# Fitting a minibinder to a patch of rings and charges

How can a small protein cover a surface where aromatic and aliphatic side chains lie among charged ones? Burying the oily groups is generally favorable, but a polar group stripped of water needs a new partner. That is the problem at this site on a mobile element protein from Bacilli.

The target, possibly one domain of the full protein, reads: MIKQLTDQSGILLTDITYIPLNHTWCYLASVYNPVTRRVIAYQLNTQMTKELATNVITQVMAQAVKPQIIHSDMGSQYTSDLFKNTLSKYGIKHSYSRKGQPGDNARIESFHSILKREYVNFQDFKTIHEAIAGIDNYIRWYNSDRISLVA

The starting design, a helical minibinder of 64 residues, reads: QRRSPNSPRGQELIRAFAKADKELKETGSEKARREAYRLLEQATKEGISAFDVAMGARELIAQQ

Predicted starting complex, target first:
């Protein structure tokens, strides 16, 4: 057994993707553990705001999981004073993707792609509440039951 | 191209996945694990929601 399965204390990834909603979009913010391959926190909103980005960090901090580093892209929601001050308040270091760093964010991008391929692309969400309920059910399955080839 | 999990092919996938998943849970068989994973990938390839297949299988097992 590898002694340092370990970066539960290490790096979590965060990103926002769009979800179709009744002729427009809503936005899913996620926090993802690339080692355990678990979604740690998520939230949907009809607007892509700095509050959406920071609210999922607050959800992480309400759990027993205390990351050293949160990794994000350089979107305006992640370079905002609100996001930076939130991480600083919790003592979390901020890492962000730069041009030419394709591997660092790939695992949360893969999660968002899988969510779309396996579920969202087959839905016709009419309300934000439908999207929230459906994605909640998917993520519970993803975290608990979805079959993986890794033993 | 999108297909319903309630179609004859969707139901075939649901039954096959339920069987593989049950065998995996009962035996820990790596062969059953690979088959269950293959069936989710096959559903997606055929335009059937892999999540709907998994949920249908869970419901089917619960009725037994």

Computation, not experiment, supplies every structure here and every verdict on whether binding rises, falls or holds. Each round mutates the parent, meaning the best design so far. All mutations are in the binder, and all residues numbered above 100 belong to the target.

## The aromatic cluster and target I147

What happens when E30M and Y37F in helix 2 are combined with F51I in helix 3? The modelled interaction gets weaker, and the parent stays. Position 30 remains peripheral, and F37 keeps the tyrosine's contacts with target I147, S148 and L149. I51 still meets target Y119, N137, Y138 and W141, but lacks the backbone-to-backbone hydrogen bond from F51 to E118. That loss is a plausible cause, though the mutations cannot be separated.

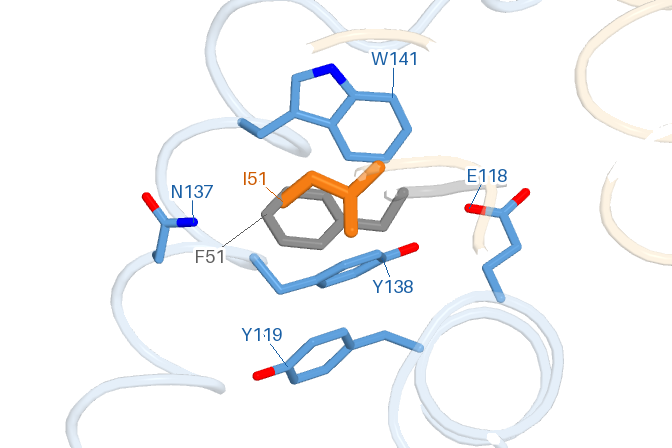
F51I is shown with target E118, Y119, N137, Y138 and W141, the old side chain in gray, the new in orange and the target residues in blue. The close-ups each come from a single predicted structure, whose polar contacts are dashed; a bond that most other predictions lack is treated as absent in the text.

What about F17Y, which adds a hydroxyl in helix 1? It is expected to help, and Y17 joins the parent. Either ring rests against target I147, so the contacts do not explain the gain.

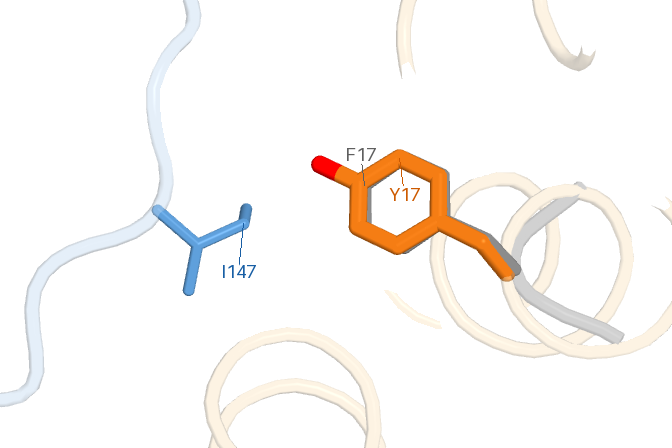
F17Y is shown beside target I147.

How does F51T fare on its own? The modelled interaction gets much weaker, so F51 stays. Threonine reaches target Y119 and Y138 but gives up N137, W141 and the backbone bond to E118. Binder S49 also loses its hydrogen bond to E118, and M55 leaves W141, despite new contacts from T44 and A50. The large ring seems both to fill the aromatic cluster and to position its neighbors.

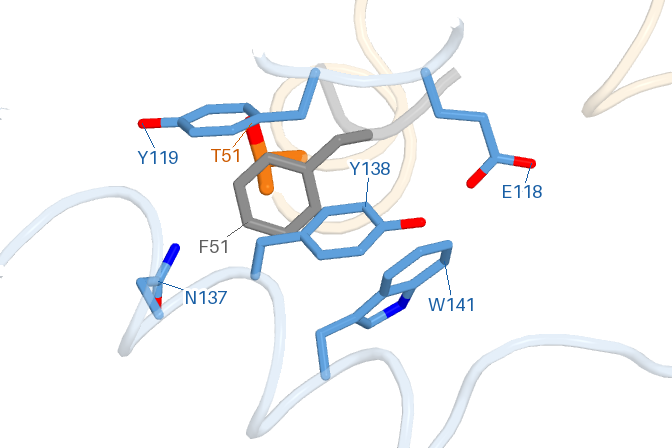
F51T is shown with target E118, Y119, N137, Y138 and W141.

What comes of L24F in helix 1 together with E46D in helix 2? The modelled interaction gets stronger, and both are carried forward. Where leucine only grazes target I147, phenylalanine settles against it, while binder Y17 loses that contact. Neither acid at 46 steadily touches the target, so the larger hydrophobic face at 24 is the likelier contributor, though it is not tested alone.

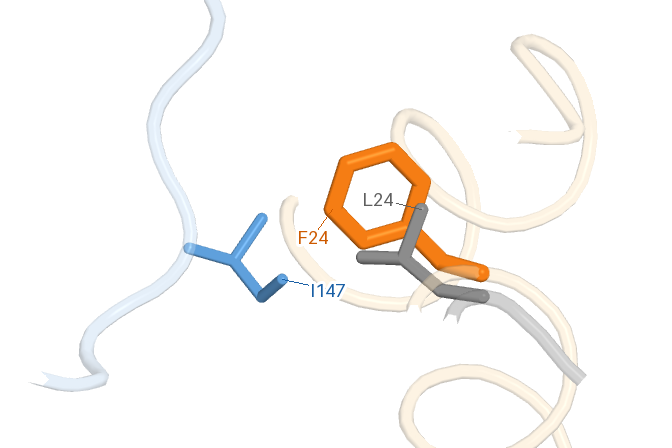
L24F is shown beside target I147.

## Helix 2 and the surface around target W141

Where do L40F and T44S in helix 2, with M55L in helix 3, take the design? They are expected to hurt badly and are dropped. F40 keeps target W141 and adds R146, and S44 leans on R117, but branched L55 loses methionine's contact with W141. Target I147 also trades binder Y37 for D21 and R33. The interface may be settling differently, with no single mutation clearly responsible.

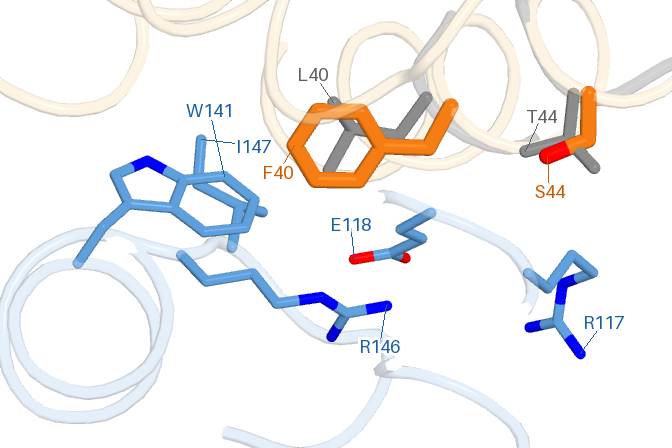
L40F and T44S are shown with target R117, E118, W141, R146 and I147.

What if L40F comes with Y37T and, in the N-terminal loop, R2F? The modelled interaction gets far weaker, leaving the parent in place. F2 touches target N121 and F122 but lacks arginine's hydrogen bond to the F122 backbone. T37 exchanges broad contact along I147 to L149 for a hydrogen bond to the L149 backbone, while F40 spreads to E118 and L149. Binder F24 loses I147, and R33 its bond to S148. L40F is common to two large setbacks, but isolated in neither.

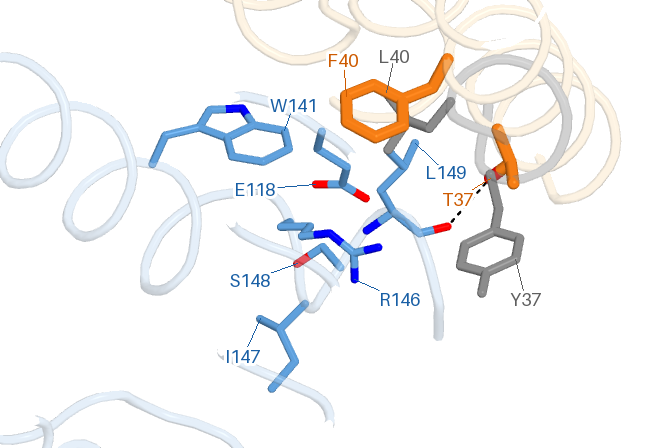
L40F and Y37T are shown with target E118, W141 and R146 through L149.

## The turn into helix 3, beside target E118

How does the binder take G47L in the loop, with A50N and F51I at the start of helix 3? The set is expected to hurt greatly and is not kept. Position 47 stays at the fringe of target F122. N50 hydrogen-bonds to E118 and reaches W141, but the backbone-to-backbone bonds from both 50 and 51 to E118 disappear, and binder F24 and Y37 lose I147. The new bond apparently cannot make up for the disturbed main-chain pairing.

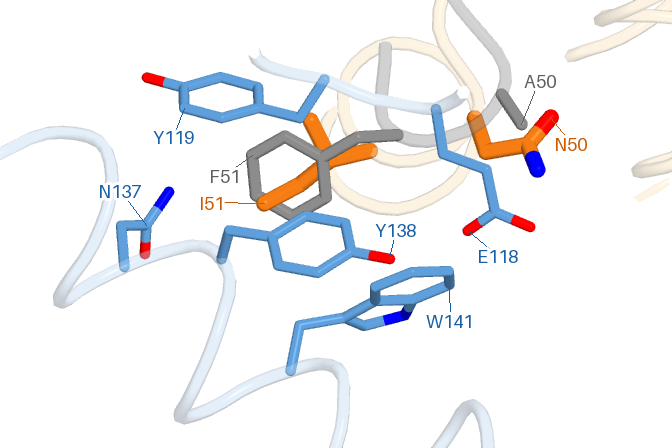
F51I and A50N are shown with target E118, Y119, N137, Y138 and W141.

What follows from F24Y, R34L in helix 2 and S49F in the loop? The modelled interaction gets much weaker, and all three are discarded. The variant cannot be placed reliably on the target, so only the parent offers clues. There, F24 contacts target I147, R34 skims L149, and S49 lies against F122 while hydrogen-bonding to the E118 backbone. A bulky ring without a hydroxyl may fit poorly in serine's place.

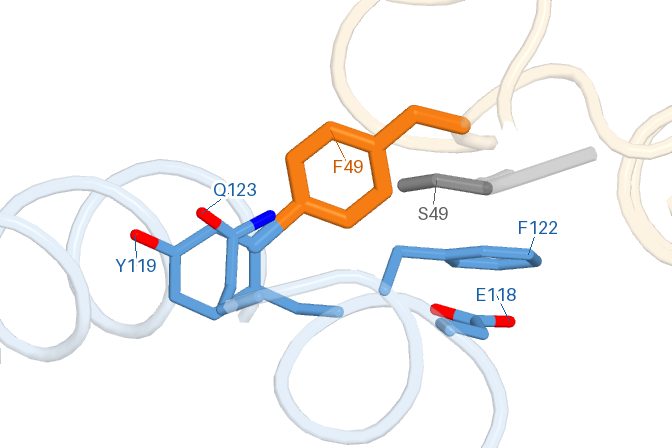
S49F is shown with target E118, Y119, F122 and Q123.

And the adjacent pair S49A and A50E? They are expected to hurt severely, so the parent stands. Again there is no trustworthy bound arrangement to inspect. Alanine removes the serine hydroxyl, and glutamate brings bulk and negative charge to where A50 nestles against acidic target E118. Either could account for the result.

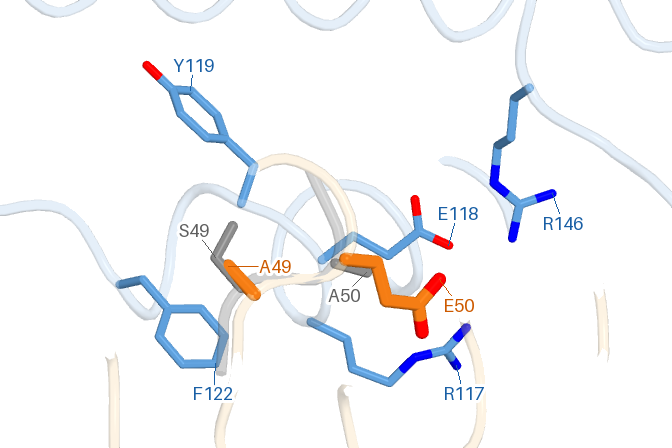
S49A and A50E are shown with target R117, E118, Y119, F122 and R146.

What does A50R do alongside F24I and K25H in helix 1? The modelled interaction gets far weaker, and none is retained. The new contacts are uncertain, but the mutations replace the ring on target I147, the lysine that forms a salt bridge with D145, and the alanine against E118. Asparagine, glutamate and arginine at 50 all accompany large losses, suggesting a limit on size whatever the charge, although each comes with other mutations.

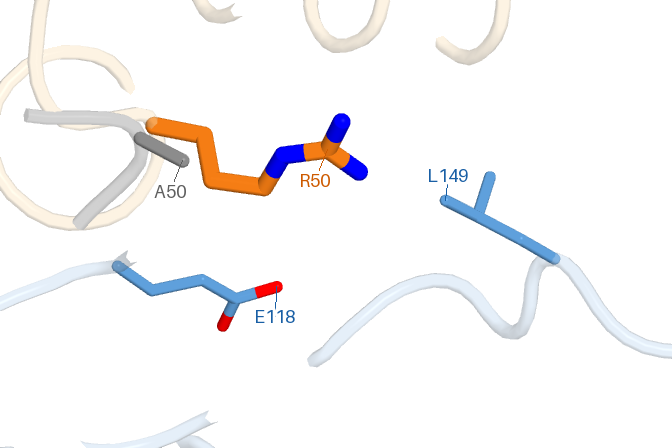
A50R is shown with target E118 and L149.

What is the effect of T44V alone, late in helix 2? The modelled interaction is essentially unchanged, and the parent keeps threonine. Swapping a hydroxyl for a methyl turns a glancing approach to target R117 and E118 into firmer contact with E118, to no evident benefit.

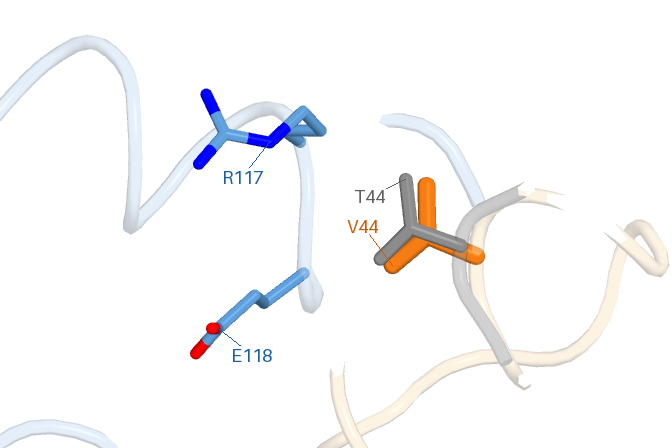
T44V is shown with target R117 and E118.

How about I48T in the loop with M55I in helix 3? This pair is expected to hurt and is left behind. Either residue at 48 merely brushes target F122, whereas I55 loses contact with W141, as L55 does. Methionine's long, flexible chain may reach the indole better than branched ones, though an effect of T48 on the loop remains possible.

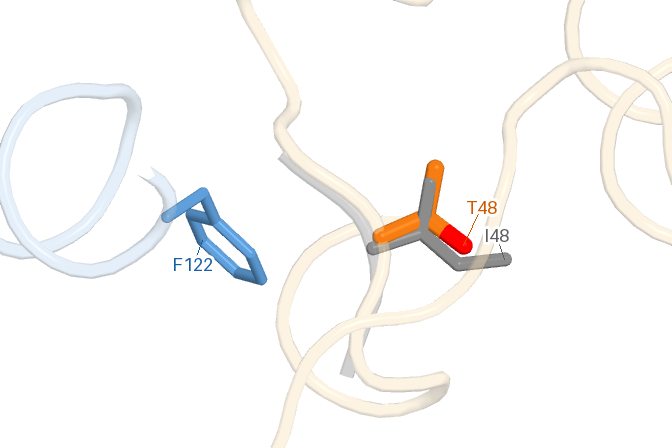
I48T is shown beside target F122.

## The target's C-terminal stretch and the F122 edge

What results from D21F in helix 1, with Y37E and T44V in helix 2? The modelled interaction gets stronger, and all three enter the parent. D21 sits near target D145, acid beside acid, whereas F21 removes that likely repulsion and contacts both D145 and L149. E37 gives up I147 and S148, keeps L149 and forms a salt bridge with R146, while V44 rests on R117 and E118.

Binder Y17 and F24 now gather around L149 too, though F24 leaves I147 and R33 loses its bond to S148. Since T44V alone is neutral, the gain probably involves 21 or 37.

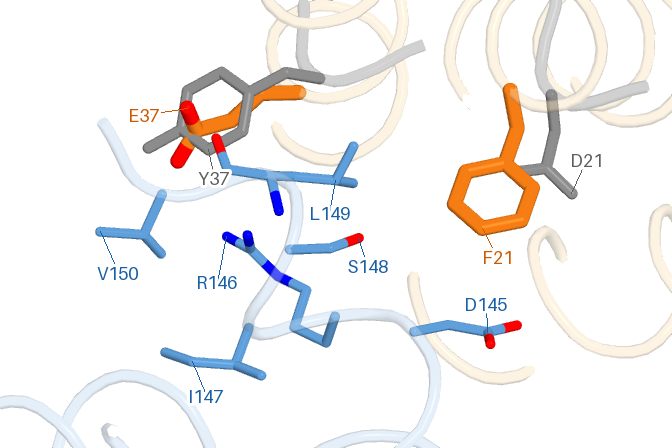
Y37E and D21F are shown with target D145 through V150.

How does this parent respond to S49M in the loop? The mutation is expected to hurt greatly, and serine stays. No dependable complex emerges, this time after a single change. Together with the alanine and phenylalanine variants, this suggests that the spot between target F122 and the E118 backbone calls for both small size and a hydroxyl.

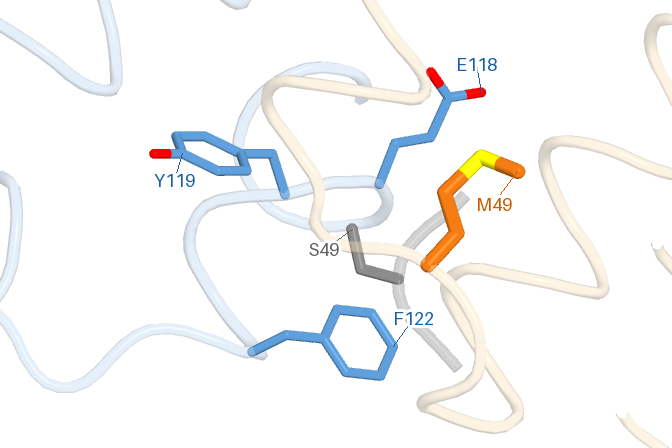
S49M is laid onto the parent's pose, with target E118, Y119 and F122.

What happens with R2M near the N-terminus and K25P in helix 1? The modelled interaction gets much weaker, and neither is adopted. M2 keeps contact with target F122 but loses arginine's hydrogen bond, in this parent to the Q123 backbone. P25 loses only a faint contact with S148, yet neighboring F24 comes away from S148 and L149. Proline lacks a backbone NH and may distort the helix, so either mutation could contribute.

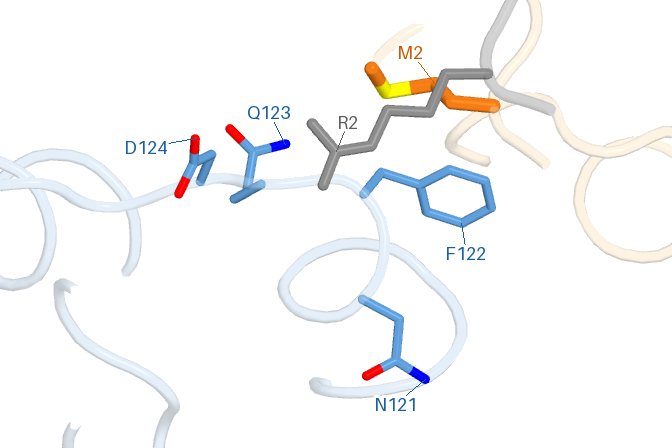
R2M is shown with target N121, F122, Q123 and D124.

What does the charge reversal E37R do in helix 2? The modelled interaction holds about steady, and E37 remains. Arginine keeps contact with target L149 but puts like charge near R146 in place of the salt bridge, and binder L40 loses R146 as well. The bridge therefore seems dispensable, which points indirectly to D21F as the source of the earlier gain.

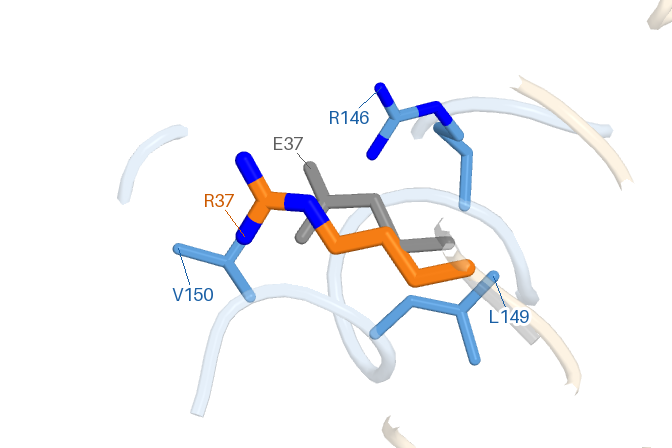
E37R is shown with target R146, L149 and V150.

Where does K25R in helix 1 lead when paired with R33W in helix 2? The combination is expected to hurt, and the parent is kept. R25 finds no stable partner on the target. W33 lies against I147 and L149 but gives up arginine's contact with A151 and its hydrogen bond to the L149 backbone. Extra hydrophobic surface may not repay that polar link.

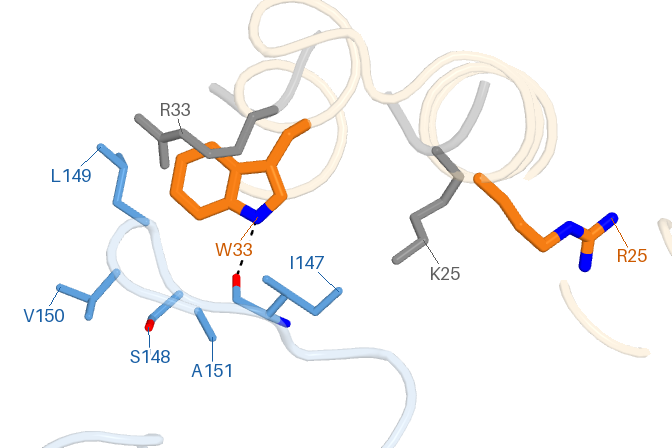
R33W and K25R are shown with target I147 through A151.

And A36G, which removes a methyl group from helix 2? The modelled interaction gets far weaker, so alanine stays. A36 touches target L149, whereas glycine only skims I147. Binder Y17 and F21 also lose L149, and F24 shifts from S148 to I147. The methyl probably helps seat the leucine, and glycine may also loosen the helix.

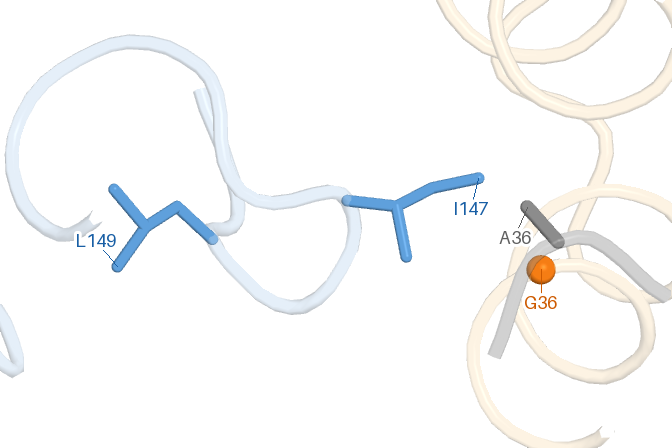
A36G is shown with target I147 and L149.

## The whole interface

The best design carries F17Y, D21F, L24F, Y37E, T44V and E46D. Its complex is confidently predicted, and its modelled interaction is much stronger than that of the starting design.

Its sequence is: QRRSPNSPRGQELIRAYAKAFKEFKETGSEKARREAERLLEQAVKDGISAFDVAMGARELIAQQ

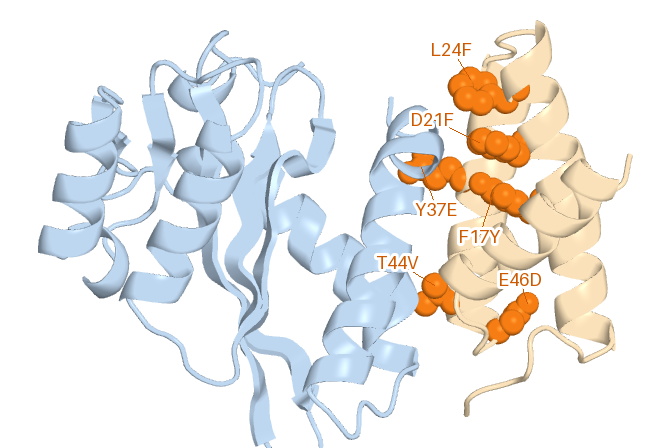
The final complex is shown with the target in pale blue, the binder in pale orange and the side chains that differ from the start as orange spheres.

So what does this target want? Beside its E118, the predictions favor a small hydroxyl-bearing S49, a compact A50 and an aromatic F51, which together bond to the target backbone while the ring meets Y119, Y138 and W141. Hydrophobic binder L40, A54 and M55 also cover W141, and R58 pairs with D145. Around target L149, they favor rings at 17, 21 and 24 and alanine at 36. Arginines at 2 and 33 offer hydrogen bonds to target backbone at the edges.

Position 37 tolerates either charge, and 44 either threonine or valine. The predictions most clearly disfavor bulk at 49, a small polar residue at 51 and glycine at 36. Less directly, they argue against larger residues at 50, phenylalanine at 40, branching at 55, proline at 25, and an acid at 21 facing target D145.